# Substitutions in a minibinder against a putative CheA histidine kinase

The starting design was a 90-residue helical minibinder directed at a putative CheA signal transduction histidine kinase from Trichlorobacter, possibly represented by a single domain. All structures and binding effects described here were predicted by computation, not measured.

Target sequence: MDKAAVLDQDYLRVNYHQAGFSYLLPEILALFRRQAAIYLQSIEQHLMQANLHELALEAHTLKGAAGSVGAAALAQIAQHLEETVPDSDIAAVTLLVDSLREITDRTDAAITAELARLAAETDDTLDHI

Starting design: MEELLKFLESLEKDPNLPDKYKKMAREQRKKAKKLMKEEKKADKKDDKEEKKENKEARKQLYDAMGNLASLLPEEAKRRKKEKGYYYYSN

Predicted structure:
């Protein structure tokens, strides 16, 4: 299950770096970590209120946002949440939401590291000459 | 909200993005600034119903920003198709 990358570097290379969008990555990743926090909080509130239909809608939105930045592990767990709600198994949904929180923390740490690498690259104008 | 405004500003200033992205970014930045003003007014008046409306508007703004950002991978794919696929190899 957790074979998906927390932050897929090949995805970022192909869809951002090779396309000339490297300079936008810091803002996009910062935006996504805020989105992920908002969606996680909303999902947890819906779970506490047993609003499982709304929880699935938020999971669907999180899946799309995570996919757009290569946050594959988040997209995978969001998809599992979305797929599990029709079974109406609140215990299973609760376990997945716990996993979602853990994966969100790992993804946030990976984004912090990636932002640090990107900042070092913009400050580094050293040539190998 | 700072991260949202930075992203929109970067899109507006990009010389290589189609004008439609710049127009979308400009409109969203207007909405964000209007919302910030409404949030300040609601805080001063302690208006609970307006605060609730502003919280929902903020979430919708972040949803729209995510949708706008997701267009960049799609633009990358379109640019590859238009140019034909190039691999640089030695």
């Amino acid at each position: 299950m957790d074979k998906a990358a927390v932050l897929d570097q090949d995805y970022l290379r192909v869809n951002y770096h090779q396309a000339g969008f490297s300079y936008l990555l810091p803002e996009i990743l910062a935006l996504f970590r805020r989105q992920a926090a908002i969606y996680l909080q909303s999902i947890e509130q819906h779970l506490m209120q047993a609003n499982l239909h709304e929880l699935a809608l938020e999971a669907h939105t999180l899946k799309g946002a995570a996919g757009s930045v290569g946050a594959a592990a988040l997209a995978q767990i969001a998809q599992h949440l979305e797929e599990t709600v029709p079974d109406s198994d609140i215990a299973a949904v609760t376990l997945l939401v716990d996993s979602l929180r853990e994966i969100t923390d790992r993804t946030d740490a990976a984004i912090t590291a990636e932002l640090a690498r990107l900042a070092a690259e913009t400050d580094d104008t050293l040539d190998h000459i | 909200m700072e991260e949202l405004l930075k992203f929109l500003e970067s899109l507006e200033k990009d010389p290589n993005l189609p004008d439609k992205y710049k127009k979308m970014a400009r409109e969203q930045r207007k909405k964000a600034k209007k919302l910030m003003k409404e949030e300040k007014k609601a805080d001063k008046k302690d208006d609970k119903e307006e605060k609730k409306e502003n919280k929902e508007a903020r979430k919708q703004l972040y949803d729209a920003m995510g949708n706008l950002a997701s267009l960049l991978p799609e633009e990358a794919k379109r640019r590859k198709k238009e140019k034909g696929y190039y691999y640089y190899s030695n």

The binder rested its first and third helices against a helical face of the target. In helix 1, Phe7 and Leu11 covered a hydrophobic strip formed by target Leu24, Ile28 and Leu31. Helix 3 ran from Lys59 and Tyr62, beside target Glu58 and Gln35, to Leu72 and Pro73, beside target Phe21 and Tyr16.

## L72F+E75D

Binder Leu72 and Glu75 both touched target Phe21, and the leucine also reached Leu24. The design scored far below the start. It could not be placed reliably on the target, so no contacts explained the loss.

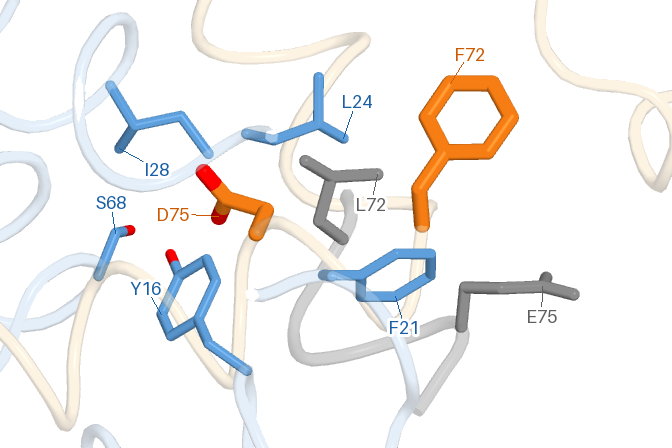
L72F+E75D overlaid on the earlier pose near target Phe21 and Leu24, with old side chains gray, new ones orange and target residues blue. Dashes in these pictures mark polar contacts in a single prediction; a bond that most other predictions lack is treated as absent in the text.

## K59R+M65F

In helix 3, Lys59 formed a salt bridge with target Glu58, and Met65 lay against target Leu31. Predicted binding was improved, and this design became the running best. Arg59 kept the bridge and added target Tyr39, while Phe65 spanned target Ile28, Leu31 and Gln35. Both flat groups probably covered more surface, although their contributions were not separated.

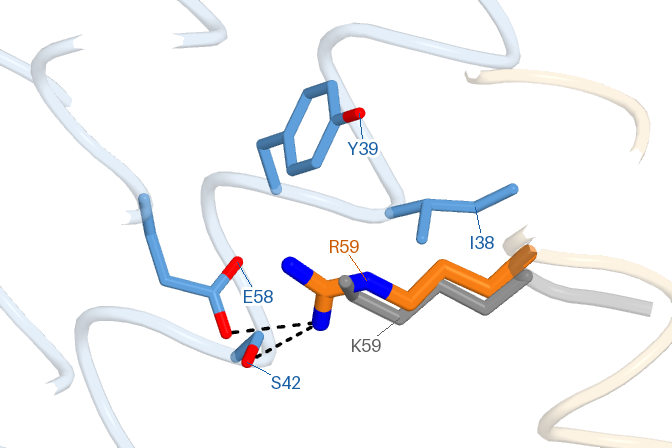
K59R beside target Tyr39 and Glu58.

## Y62R+S70I

Binder Tyr62 lay among target Leu31, Arg34, Gln35 and Ile38, whereas Ser70 only grazed target Ser68. The pair came out far behind in the prediction, with no dependable placement. An arginine beside target Arg34 may have traded aromatic packing for charge repulsion, but Ile70 could also have contributed.

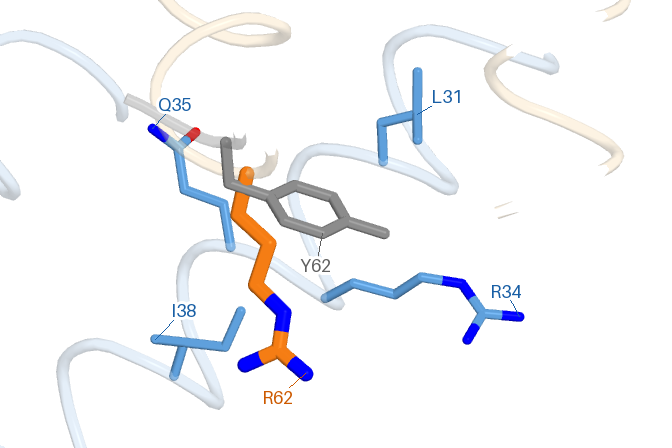
Y62R overlaid on the earlier pose among target Leu31, Arg34, Gln35 and Ile38.

## P73S

Pro73, in binder helix 3, contacted target Tyr11, Asn15 and Tyr16. With serine there, the design was inferior to the running best by the score. Ser73 made no lasting contact, and the binder sat differently. A small polar side chain probably suited this largely aromatic patch less than the nonpolar proline ring did.

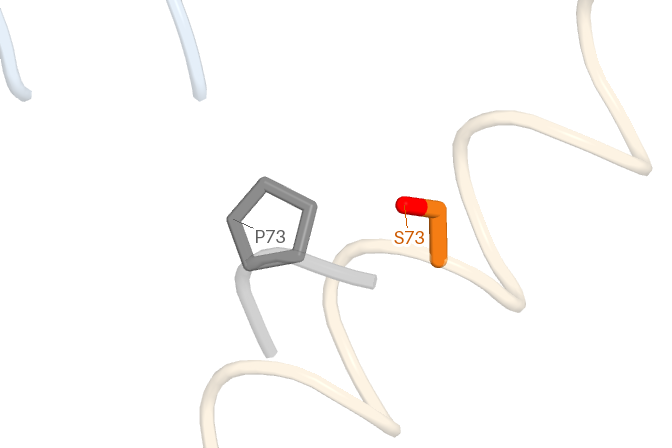
P73S with the old binder overlaid on the new pose and no target residue near enough to draw.

## L4V+D14R

Leu4 in helix 1 touched target Leu31, and Asp14 in the following loop hydrogen-bonded to target Tyr23. Predicted binding was greatly reduced, and the binder's position became uncertain. Valine's shorter reach or the loss of aspartate's hydrogen-bond acceptor could have been responsible.

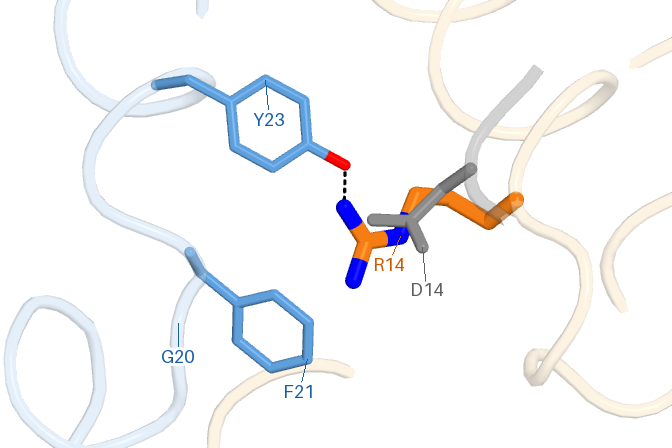
D14R near target Gly20, Phe21 and Tyr23.

## L4V+P73T

These substitutions replaced binder Leu4, on target Leu31, and binder Pro73, on target Tyr11, Asn15 and Tyr16. The design scored far below the running best. No reliable complex emerged. Sharing L4V with the previous design cast suspicion on valine, but a polar threonine at position 73 was also a plausible cause.

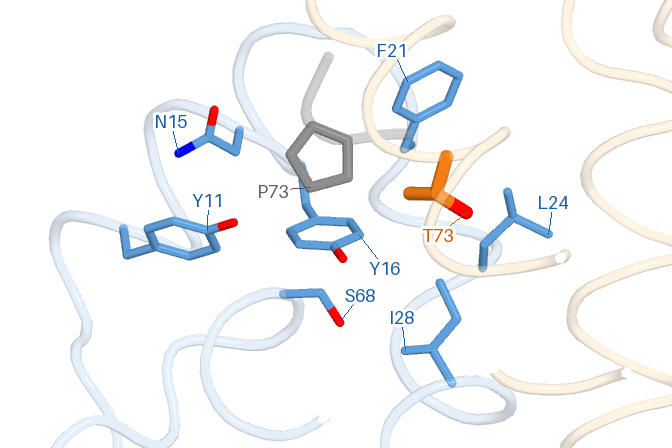
P73T overlaid on the earlier pose near target Tyr11, Asn15 and Tyr16.

## S10K

Ser10 in helix 1 made only marginal contact with target Tyr23, Leu24 and Glu27. The lysine design came out ahead in the prediction and was carried forward. Lys10 lay against all three, hydrogen-bonded to the Tyr23 backbone and formed a salt bridge with Glu27. Its length apparently closed a gap while bringing a positive charge to an acidic partner.

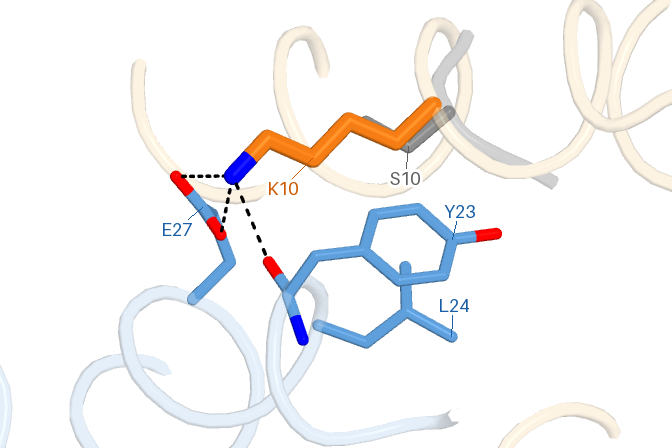
S10K beside target Tyr23, Leu24 and Glu27.

## L72Y+P73L

Binder Leu72 sat against target Tyr16, Phe21 and Leu24, with its neighbor Pro73 against target Asn15 and Tyr16. The design was expected to be a much weaker binder than the running best. Its placement was unresolved; two enlarged side chains may have overcrowded this end of the interface.

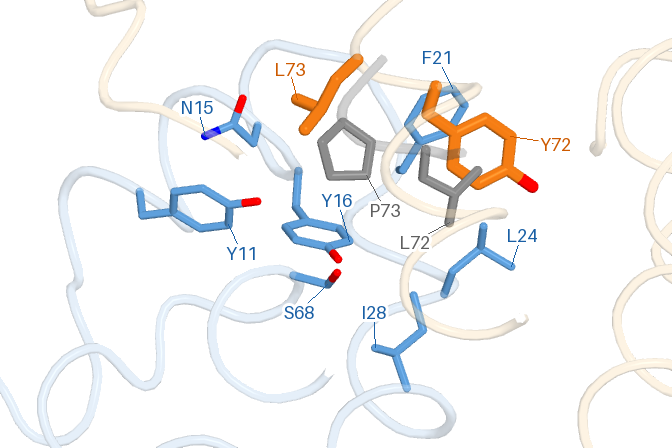
L72Y+P73L near target Asn15, Tyr16, Phe21 and Leu24.

## K10R+A69L

Binder Lys10 engaged target Tyr23, Leu24 and Glu27, while Ala69 in helix 3 brushed target Tyr16. Predicted binding was reduced. Arg10 retained only the salt bridge, and although Leu69 reached target Ile28, binder Glu3 and Lys6 lost their contacts with target Leu31 and Glu27, respectively. Either larger residue might have loosened helix 1, outweighing contacts gained elsewhere.

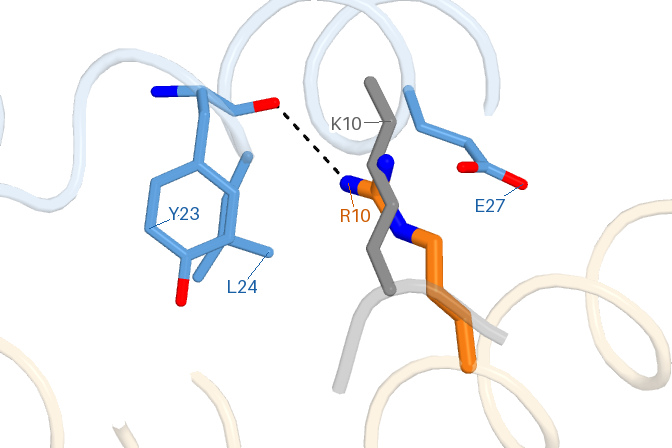
K10R beside target Tyr23, Leu24 and Glu27.

## L4F+L72F

Phenylalanine replaced two binder leucines: Leu4, on target Leu31, and Leu72, on target Tyr16, Phe21 and Leu24. By the score, the design was far inferior. The rings kept those partners and Phe72 added target Ile28, but the binder shifted and its Lys6 separated from target Glu27. As with the earlier aromatic substitutions at position 72, excess bulk was a possible cause, though none had been tested alone.

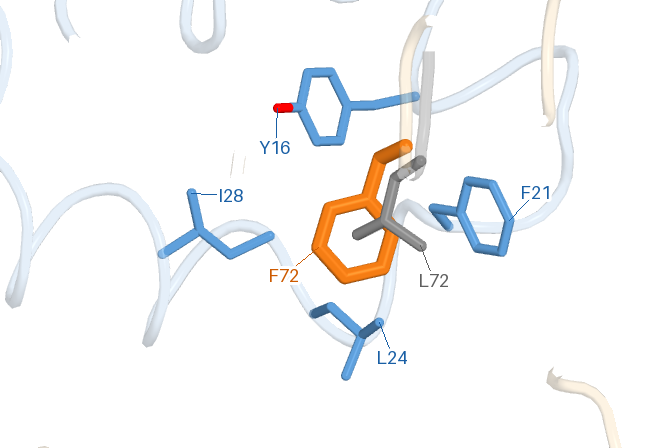
L72F among target Tyr16, Phe21, Leu24 and Ile28.

## L4R+K6I

In helix 1, Leu4 contacted target Leu31 and Lys6 formed a salt bridge with target Glu27. This design fell far behind in the prediction and had no trustworthy binding geometry. It put a charge beside a hydrophobic residue and removed a charge pair, either of which could have been costly.

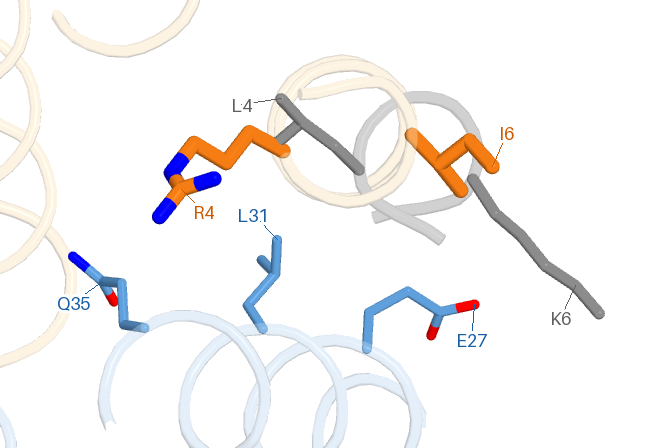
L4R+K6I near target Glu27, Leu31 and Gln35.

## L11H+F65L

Binder Leu11 touched target Leu24, and binder Phe65 covered target Ile28, Leu31 and Gln35. The design scored below the running best. His11 still met Leu24, but Leu65 only skimmed Gln35, and several helix 1 contacts disappeared. Losing the ring probably left the hydrophobic strip less covered, although the more polar histidine may also have mattered.

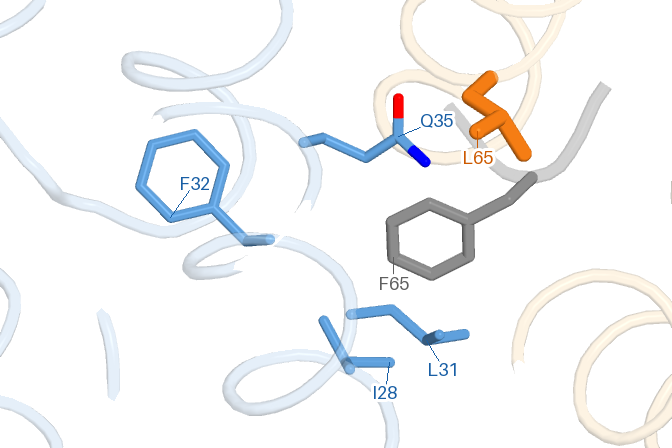
F65L beside target Ile28, Leu31, Phe32 and Gln35.

## Y62E

Binder Tyr62 nestled among target Leu31, Arg34, Gln35 and Ile38, with a backbone hydrogen bond to Gln35. This single substitution sharply reduced predicted binding. Glu62 kept the hydrogen bond but none of the packing, and binder Phe7 lost target Leu31. The aromatic side chain therefore appeared to be an anchor, consistent with the earlier design containing Y62R.

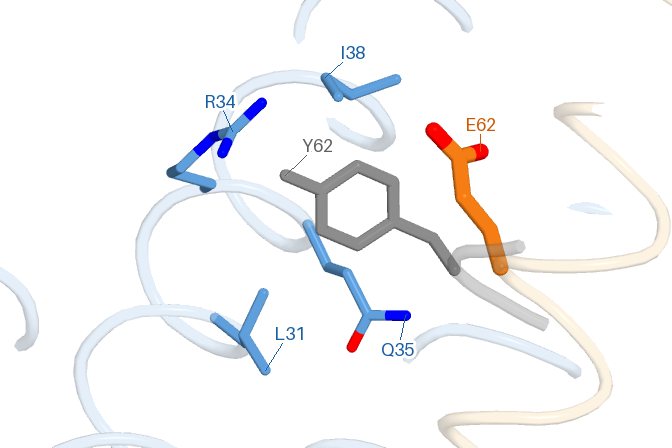
Y62E among target Leu31, Arg34, Gln35 and Ile38.

## K80R

Lys80, late in helix 3, scarcely reached target Val14 and Gln18. The arginine design was superior by the score and became the running best. Arg80 rested on target Val14 and hydrogen-bonded to its backbone and to target Asn15. Because the charge was unchanged, the gain probably came from arginine's longer reach and additional hydrogen-bond donors.

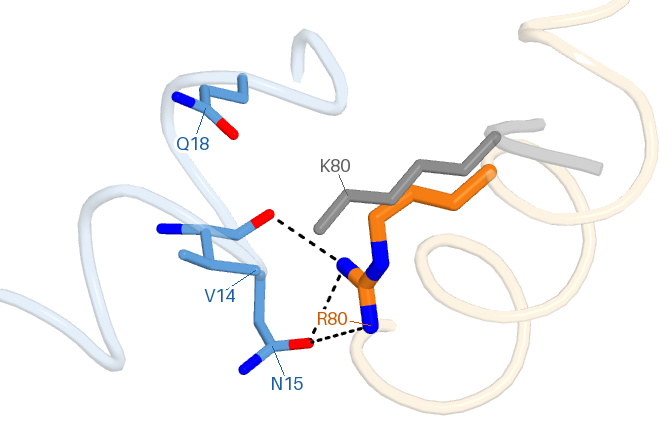
K80R beside target Val14, Asn15 and Gln18.

## R59K+F65M

This pair restored the starting residues in place of binder Arg59, on target Tyr39 and Glu58, and binder Phe65, on target Ile28, Leu31 and Gln35. The result was expected to be a weaker binder. Lys59 kept the salt bridge but exchanged Tyr39 for target Ile38, and Met65 touched only Leu31. This again suggested that broader coverage helped, without separating the two positions.

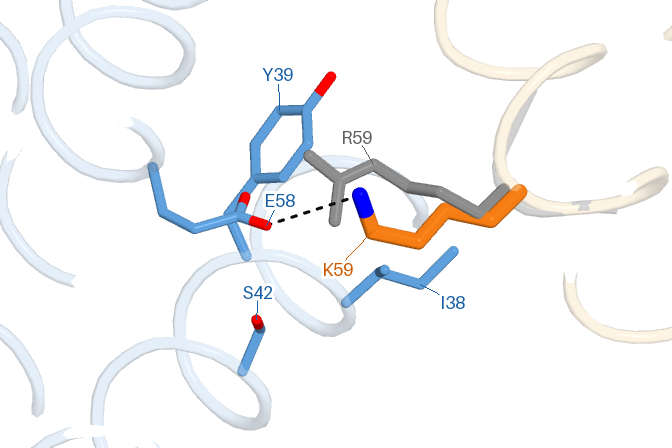
R59K beside target Ile38, Tyr39 and Glu58.

## E50A+P73V

In helix 3, Glu50 had no persistent target contact, while Pro73 met target Tyr11, Asn15 and Tyr16. The design scored above the running best and replaced it. Ala50 stayed off the interface, whereas Val73 kept proline's partners and added target Ser68. Binder Phe65 also gained target Phe32, though Leu72 lost target Tyr16. A compact nonpolar valine plausibly fitted the patch well, but an indirect effect of E50A was not excluded.

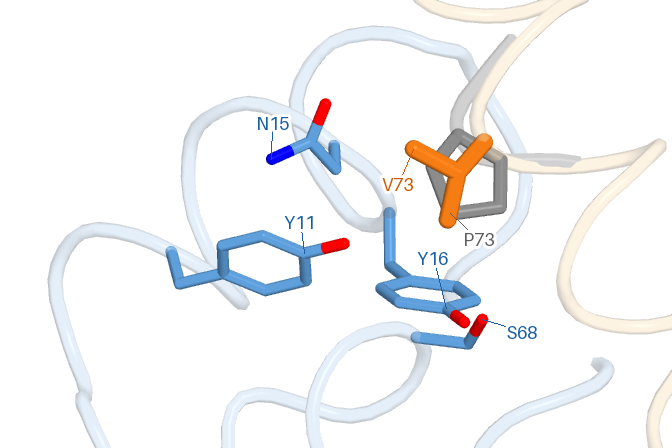
P73V among target Tyr11, Asn15, Tyr16 and Ser68.

## Final design: S10K+E50A+K59R+M65F+P73V+K80R

The best design overall carried these six substitutions. It scored far above the start, and its interface was predicted with confidence.

Final sequence: MEELLKFLEKLEKDPNLPDKYKKMAREQRKKAKKLMKEEKKADKKDDKEAKKENKEARRQLYDAFGNLASLLVEEAKRRRKEKGYYYYSN

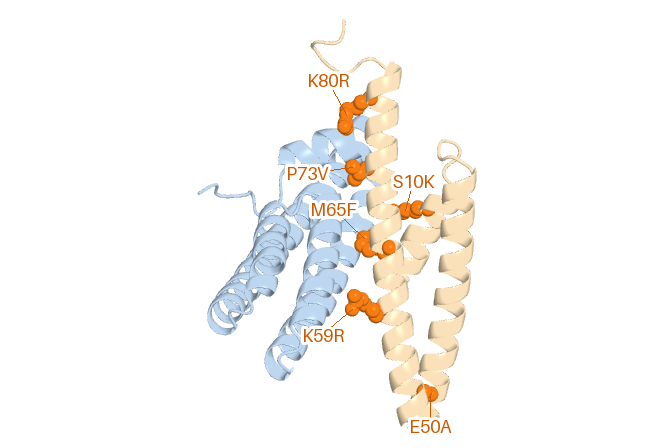
The final complex, with the target pale blue, the binder pale orange and side chains that differ from the start as orange spheres.

The predictions favored an aromatic center: binder Tyr62 against target Leu31, Arg34, Gln35 and Ile38, and binder Phe65 across target Ile28, Leu31 and Phe32. Binder Phe7, which was never varied, and leucines 4, 11 and 72 extended the hydrophobic surface. Position 73 appeared to need a compact nonpolar residue, such as valine, facing target Tyr11 and Tyr16.

Around this center, the predictions favored long basic side chains with specific partners: Lys10 for target Tyr23 and Glu27, Arg80 for target Val14 and Asn15, and Arg59, introduced with Phe65, for target Tyr39 and Glu58. They disfavored a charged residue at binder position 62 and a small polar one at 73. On the less direct evidence of paired substitutions, they also argued against aromatics at 72, smaller residues at 65, replacing Leu4, and giving up the polar contacts of binder Lys6 and Asp14.